# Fitting a nanobody to a Lar family protein

How can a nanobody cover exposed aromatic side chains and backbone groups while also satisfying the charges around them? That is the problem at this site of strands and loops on a Lar family restriction alleviation protein from an unclassified Butyrivibrio.

Target sequence: MNVTRIEDDRLKPCPFCGEKPWLAQSYAKYGFCSSLDELPEGAEARENRGTEEDPSILWEMKTYRVKCGTSKCFGNHSQYYYLSIDEALKYWNNRV

Starting nanobody: EVQLQASGGGFVQPGGSLRLSCAASGSTSSIYAIGWFRQAPGKEREFVSAIRWKGKPYSYYADSVKGRFTISRDNSKNTVYLQMNSLRAEDTATYYCAPLYNSKYLDGVVYWGQGTQVTVSS

Here is the predicted structure of the unmutated complex.
């Protein structure tokens, strides 16, 4: 996955290695809609994979997860992606 | 909740064929479509194909695979298939299947599995 690094000082240090974590932004949620008017809030439209008369527009959403400062840290094994920075922070900071 | 398991990857020569399977378990009542995506090392994940899960089995393809790949479903087995023909080196990637939803089924958590590796080499 292509990942955009976001620094956020609200993140507590990694509970496994003590390093400063960062937010990884990627696109890990997808769907279709019949028109741009039906595009979900926060979704980004891509190609119409249907026809002009019967549209089916692929969309994707930005997702976020927290990654540890070191690539081998146990804290980097999460398979969950969140739809907002605040949710990612909430679940990360709710750790010892 | 739905869990999707991709399988059927392998090693194949250019011009060869493979058939991928995506088996669904758990509840499929909220799924609008099942899609295939792929990611090669150092590249962005890209859309490959999708098929609607309920109603008419409308299918969609990325331009790069039209005419070579065919998506199908067998709802009695809760499975979607991707028949890949005329494979090329640029089709080498990890292939993932994922549930696709309409806007009313948005939640704040997304899970991706490990996918299945397809390697096309001479």
């Amino acid at each position: 996955m292509n990942v955009t690094r976001i620094e956020d000082d609200r993140l507590k240090p990694c509970p496994f290695c003590g390093e400063k974590p960062w937010l990884a932004q990627s696109y890990a949620k997808y769907g279709f809609c019949s028109s741009l008017d039906e595009l979900p809030e926060g979704a980004e439209a891509r190609e119409n994979r249907g026809t002009e008369e019967d549209p089916s527009i692929l969309w994707e959403m930005k997702t976020y997860r927290v990654k540890c400062g070191t690539s081998k840290c146990f804290g980097n094994h999460s398979q969950y992606y969140y739809l907002s920075i605040d949710e990612a922070l909430k679940y990360w900071n709710n750790r010892v | 909740e739905v869990q999707l398991q991709a399988s059927g990857g392998g090693f194949v020569q250019p011009g060869g064929s493979l058939r991928l399977s995506c088996a669904a378990s758990g509840s499929t009542s909220s799924i609008y479509a099942i899609g295939w995506f792929r990611q090669a090392p150092g590249k962005e994940r890209e859309f490959v194909s999708a098929i609607r899960w309920k109603g008419k089995p409308y299918s969609y393809y990325a331009d790069s695979v039209k005419g070579r790949f065919t998506i199908s479903r067998d709802n009695s087995k809760n499975t979607v298939y991707l028949q890949m023909n005329s494979l090329r080196a640029e089709d080498t990637a990890t292939y993932y299947c994922a549930p696709l939803y309409n806007s009313k089924y948005l939640d704040g958590v997304v899970y991706w599995g490990q996918g299945t590796q397809v390697t096309v080499s001479s």

All structures and outcomes here are computed, and none has been checked by experiment. Numbering is sequential along each chain and follows no antibody scheme. Each mutant is made from the working design, the best so far, and every substitution is in the binder.

## 1. Y58->S and V109->Y

The starting nanobody has no reliably modelled pose, so Y58 in CDR2 and V109 in CDR3 have no assignable partners. What comes of removing one aromatic ring and adding another?

Result: The pair is predicted to be neutral. The binder still finds no definite position, and the start remains the working design.

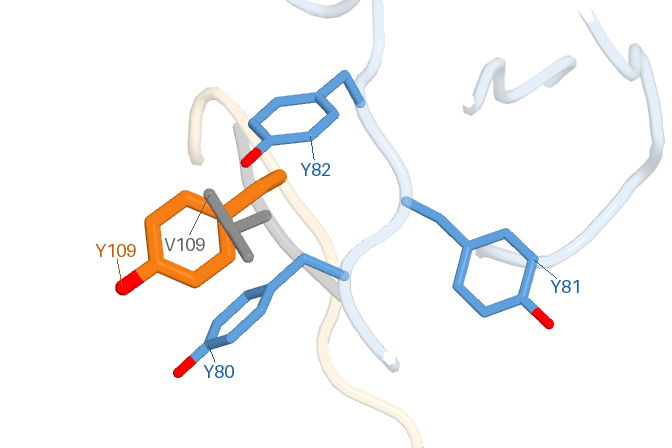
V109->Y is shown near target Y80, Y81 and Y82, with the old side chain gray, the new one orange and target residues blue. These views use one predicted model apiece and draw its polar contacts as dashes; the text counts only contacts that most of the models share.

## 2. L100->M

L100 in CDR3 likewise has no defined contacts. What happens when branched leucine becomes unbranched, flexible methionine?

Result: This is predicted to improve binding greatly, and the mutant becomes the working design. A pose emerges with M100 against target Y30, G31 and F32. Covering this aromatic patch probably helps anchor CDR3, although the contacts do not explain why leucine falls short in this sequence.

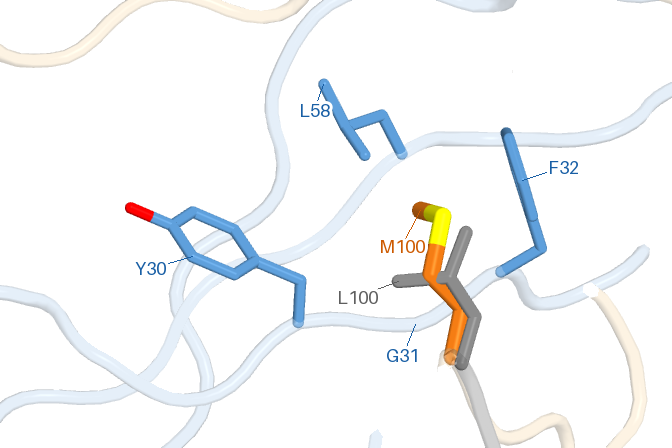
L100->M is shown with target Y30, G31, F32 and L58.

## 3. S103->M

S103 in CDR3 only grazes target P40 and W59. How does a longer, nonpolar side chain fare?

Result: Methionine is predicted to be tolerated, without a gain, so S103 stays. M103 merely brushes target P40, which suggests that it buries little extra surface.

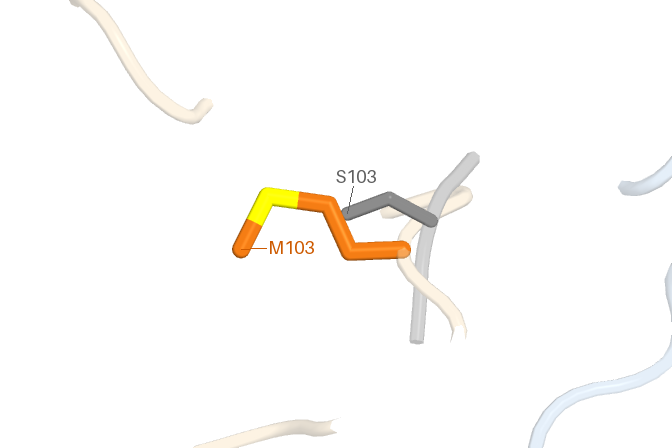
S103->M is shown with no target residue close enough to draw.

## 4. M100->L and N102->D

In CDR3, M100 lies against target Y30, G31 and F32, while N102 lightly touches target F32. What does leucine do alongside a new negative charge?

Result: The combination is computed to be highly unfavorable and is dropped. The defined pose disappears. Since the starting sequence with L100 also lacks one, the aspartate cannot be assigned the blame.

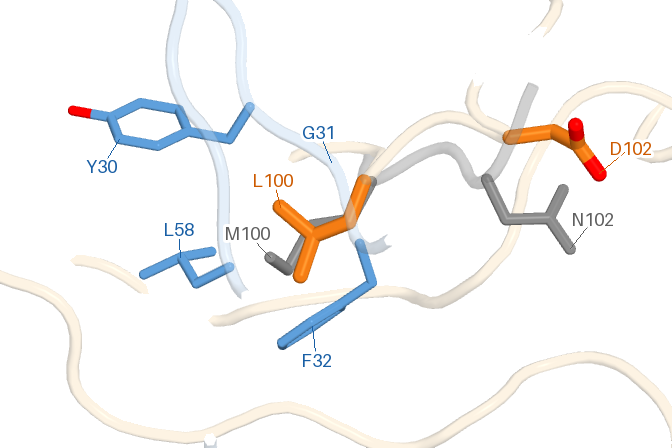
M100->L and N102->D are shown with target Y30, G31, F32 and L58.

## 5. Y105->L

Y105 in CDR3 makes no lasting contact with the target. Does replacing its ring with leucine matter?

Result: Predicted binding is essentially unchanged, and Y105 is retained. L105 has no regular partner either, though binder Y101 now meets target W59. Position 105 appears to lie outside the interface.

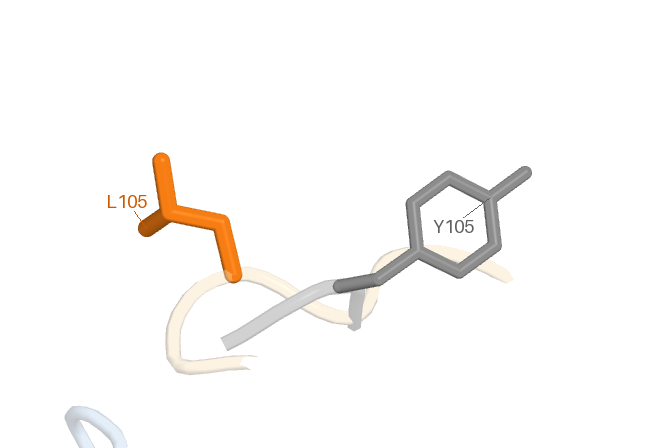
Y105->L is shown without any nearby target residue.

## 6. M100->A

Binder M100 covers target Y30, G31 and F32. What follows from trimming it to a methyl group?

Result: Alanine is predicted to be tolerated, but M100 stays in the working design. A100 still touches target Y30 and F32. The backbones of binder G35 and A98 gain hydrogen bonds to target Y30, and binder R45 gains one to the backbone of target Y27, while binder Y101 loses its backbone bond to target F32. These adjustments may offset the lost bulk, so methionine itself seems dispensable.

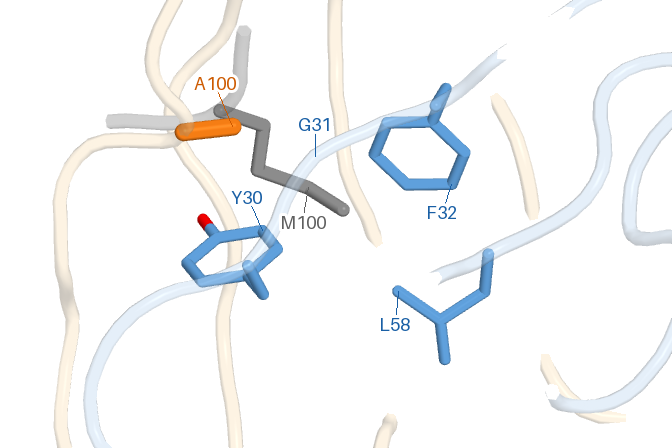
M100->A is shown with target Y30, G31, F32 and L58.

## 7. Y101->R

Y101 in CDR3 rests on target K29, and its backbone hydrogen-bonds to the backbones of target Y30 and F32. How does arginine fare here?

Result: This mutant is expected to be a far weaker binder and is discarded. It has no dependable pose. The tyrosine may hold the loop in position for backbone pairing, and a positive charge beside target K29 could add repulsion.

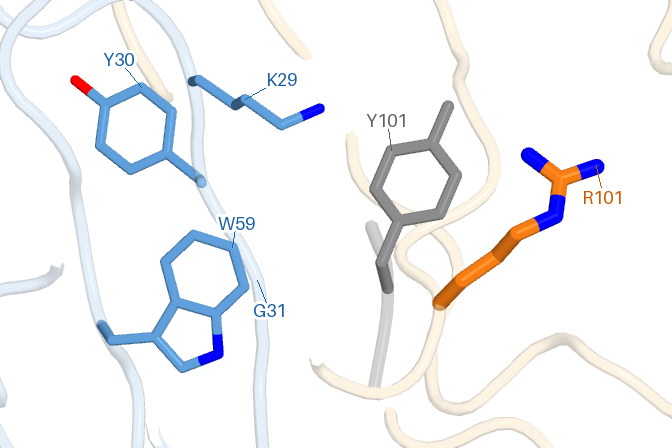
Y101->R is shown with target K29, Y30, G31 and W59.

## 8. Y101->F and V109->Y

Binder Y101 contacts target K29 and pairs with the adjoining backbone, while binder V109 sits against target Y80 and Y82. What if the first loses its hydroxyl and the second becomes tyrosine?

Result: Together they are predicted to impair binding, and neither is kept. The pose becomes uncertain. Either the missing hydroxyl or the added bulk could be responsible, and this mutant cannot separate them.

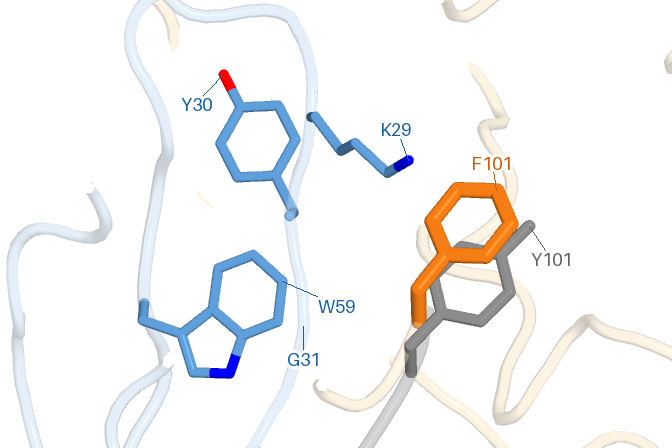
Y101->F is shown with target K29, Y30, G31 and W59.

## 9. Y32->R and N102->F

Binder Y32 in CDR1 lies against target F32, which binder N102 only skims. What happens when CDR1 gives up a ring and CDR3 gains one?

Result: The exchange is computed to be unfavorable and is not adopted. F102 meets target F32 and binder Y101 reaches target W59, but R32 has no stable partner. The new ring may be a poor replacement for the old one, though neither substitution is tested alone.

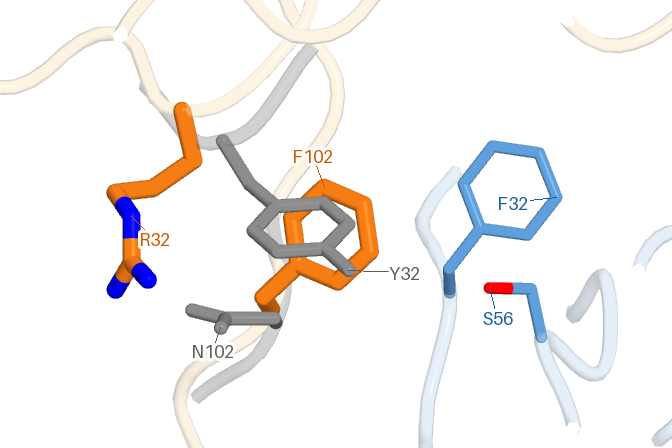
N102->F and Y32->R are shown with target F32 and S56.

## 10. P99->D

P99 in CDR3 has only glancing contact with target Y30. What is the effect of aspartate?

Result: It is predicted to be severely damaging, so P99 stays. No clear pose remains. Proline restricts the backbone and may shape the start of the loop, while a carboxylate could also be costly to bury near an aromatic patch.

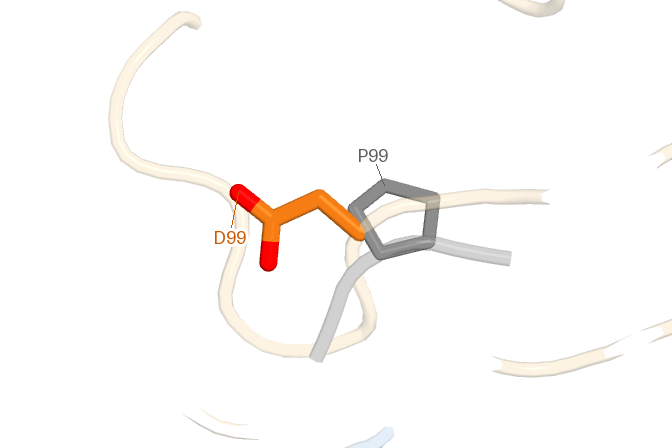
P99->D is shown with no target residue in drawing range.

## 11. G108->E

G108 in CDR3 brushes target Y81, Y82 and L83. How does a charged side chain change things?

Result: Glutamate is predicted to be advantageous and joins the working design. E108 itself makes no persistent target contact. Elsewhere, the backbone of binder R45 gains a hydrogen bond to target Y81, binder Y58 meets target D54, and binder V109 leaves target Y80. The benefit seems indirect, perhaps arising because replacing glycine narrows the shapes the loop can take.

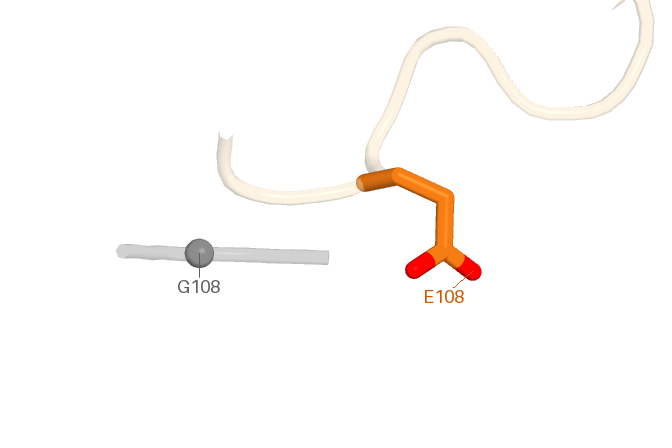
G108->E is shown with the old binder laid onto the new pose and no target residue close enough to draw.

## 12. K56->N and S59->I

In CDR2, K56 grazes target D54, and the backbone of S59 hydrogen-bonds to target R49. What follows from removing a charge and adding a branched, nonpolar side chain?

Result: The pair is predicted to impair binding sharply and is rejected. Neither new residue holds a target contact, and the pose moves. Binder Y32, A33 and E44 lose contacts with target S56, F32 and V3, respectively, while binder R45 and F47 settle on target Y30 and F32. CDR2 probably helps set the binder's orientation, but either substitution could be the cause.

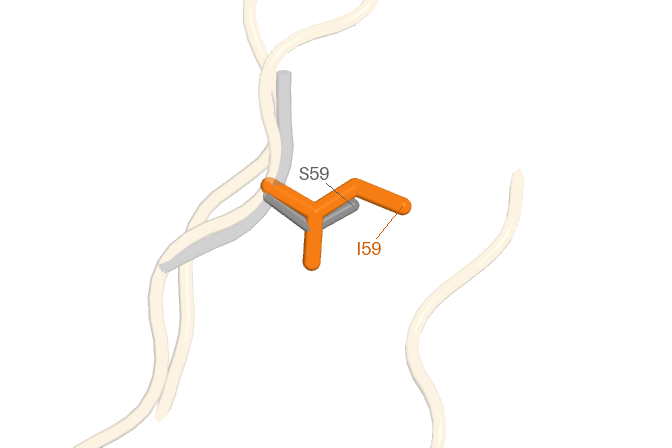
S59->I is shown with the old binder overlaid on the new pose and no target residue nearby.

## 13. R52->K

R52 in CDR2 forms a salt bridge with target D54. How does lysine, with the same charge, compare?

Result: The lysine mutant is expected to be a weaker binder, so R52 remains. K52 has no consistent partner, and the binder shifts, with its E44 leaving target V3 and S26 for target N2. Charge alone is apparently insufficient, and the bridge may need arginine's reach and broad hydrogen-bonding group.

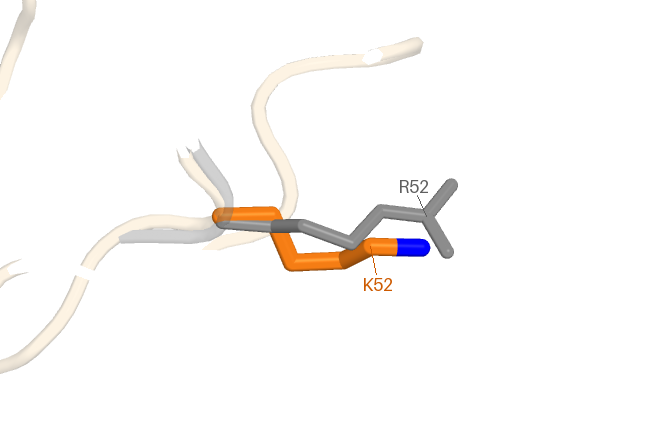
R52->K is shown with the old binder placed on the new pose and no target residue in range.

## 14. N102->G and V109->P

Binder N102 now skims target F32, C33 and S34, while binder V109 has no regular partner. What happens when CDR3 is loosened at one point and stiffened at another?

Result: The pair is predicted to be tolerated but is not carried forward. G102 lightly touches target F32, P40 and W59, and P109 rests on target Y82. In a shifted pose, binder E1 and Q3 hydrogen-bond to target Y80, while binder Y32 loses its bond to target S56. Gains and losses seem to cancel.

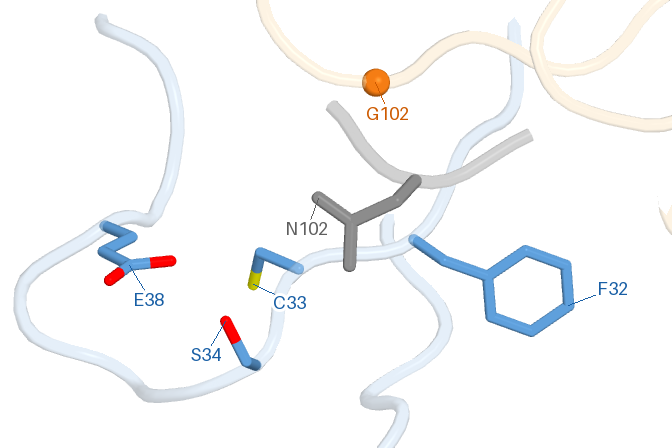
N102->G is shown with target F32, C33, S34 and E38.

## 15. Y32->V

Binder Y32 lies against target F32 and hydrogen-bonds to target S56. How does a smaller, nonpolar residue fare at this CDR1 position?

Result: Valine is computed to be strongly unfavorable, and Y32 is kept. V32 scarcely reaches target F32 and has no hydroxyl to offer target S56. The pose changes, and binder E44 loses its salt bridge to target R65. The large ring probably helps seat the whole binder.

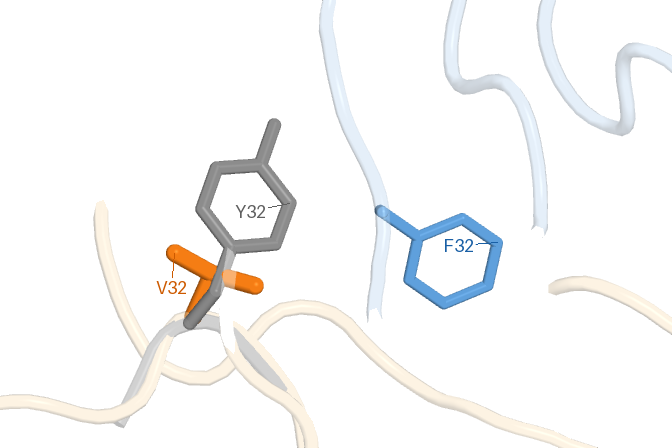
Y32->V is shown with target F32, the old binder laid onto the new pose.

## 16. M100->L and V109->Y

Binder M100 contacts target Y30 and F32, and binder V109 has no lasting contact. What do leucine and tyrosine do in a loop that now carries E108?

Result: They are predicted to improve binding, and both enter the working design. L100 keeps the same aromatic partners, while Y109 has no stable target contact. Binder N102 gains contacts with target E38 and P40, and binder R52 with target S56, although binder Y32 loses its bond to target S56 and binder Y58 leaves target D54.

CDR3 may be settling into a better fit, but neither substitution can take sole credit. Both appear in earlier mutants that lack a pose, which suggests that their effects depend on the surrounding sequence.

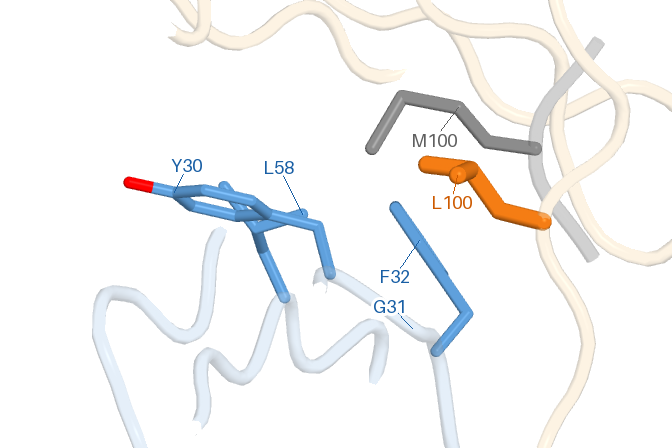
M100->L is shown with target Y30, G31, F32 and L58.

## 17. N102->G and D107->S

Binder N102 now lies against target F32, C33 and P40 and hydrogen-bonds to target W59 and the backbone of target E38. D107, also in CDR3, forms a salt bridge with target K29. What comes of shrinking both?

Result: The pair is predicted to be damaging and is dropped. G102 only brushes target F32 and W59, and S107 grazes target L83. Binder S103 and L106 gain contact with target P40, apparently too little to replace the polar interactions. Glycine may cost more than in mutant 14 because N102 is now well engaged, but the lost salt bridge could also explain the outcome.

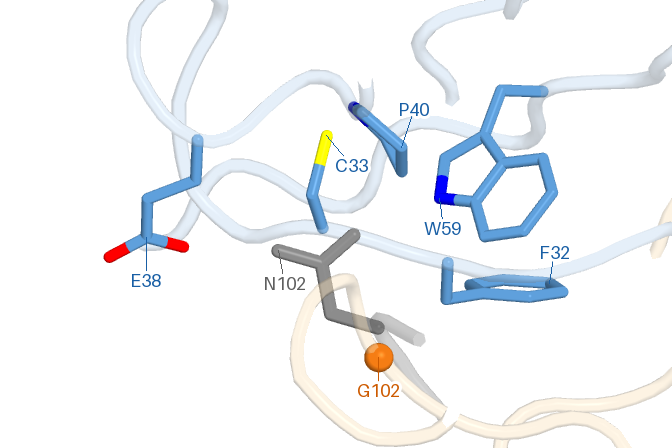
N102->G is shown with target F32, C33, E38, P40 and W59.

## What this target wants from a binder

Mutant 16 is the best design overall and is expected to be a far stronger binder than the start, with a moderately confident modelled interface. Because position 100 returns to leucine, it differs from the start only by G108->E and V109->Y.

Final sequence: EVQLQASGGGFVQPGGSLRLSCAASGSTSSIYAIGWFRQAPGKEREFVSAIRWKGKPYSYYADSVKGRFTISRDNSKNTVYLQMNSLRAEDTATYYCAPLYNSKYLDEYVYWGQGTQVTVSS

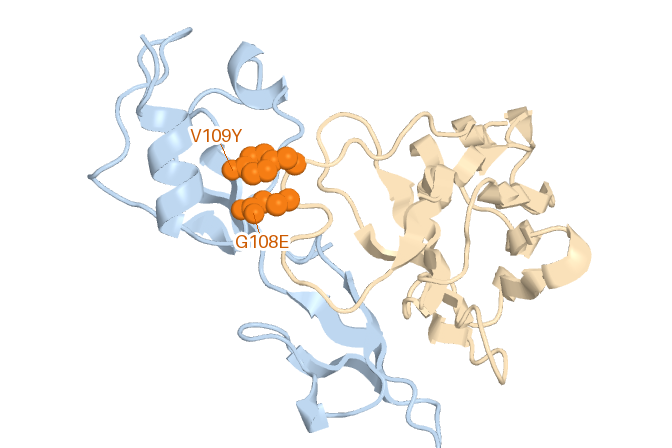
The final complex is shown with the target pale blue, the binder pale orange and the side chains changed by G108->E and V109->Y as orange spheres.

The predictions favor aromatic and nonpolar cover for target Y30 and F32, supplied by binder Y32, A33, F37, F47, Y60 and L100. Position 100 accepts methionine, alanine or leucine depending on the rest of the sequence, while binder Y101 pairs with the target backbone.

Around this core, they favor matched polar groups: binder R52 with target D54, binder D107 with target K29, and framework E44 of the binder with target R65 and K67. Binder N102 adds hydrogen bonds to target E38 and W59. Glutamate is preferred to glycine at binder position 108, probably for its influence on loop shape.

The substitutions to avoid, as modelled, are Y32->V, R52->K, P99->D and Y101->R, along with K56->N and S59->I together. The paired changes in mutants 8, 9 and 17 are also predicted to be damaging. Residues with little direct contact still deserve care, since positions 99 and 108 both change predicted binding while hardly touching the target.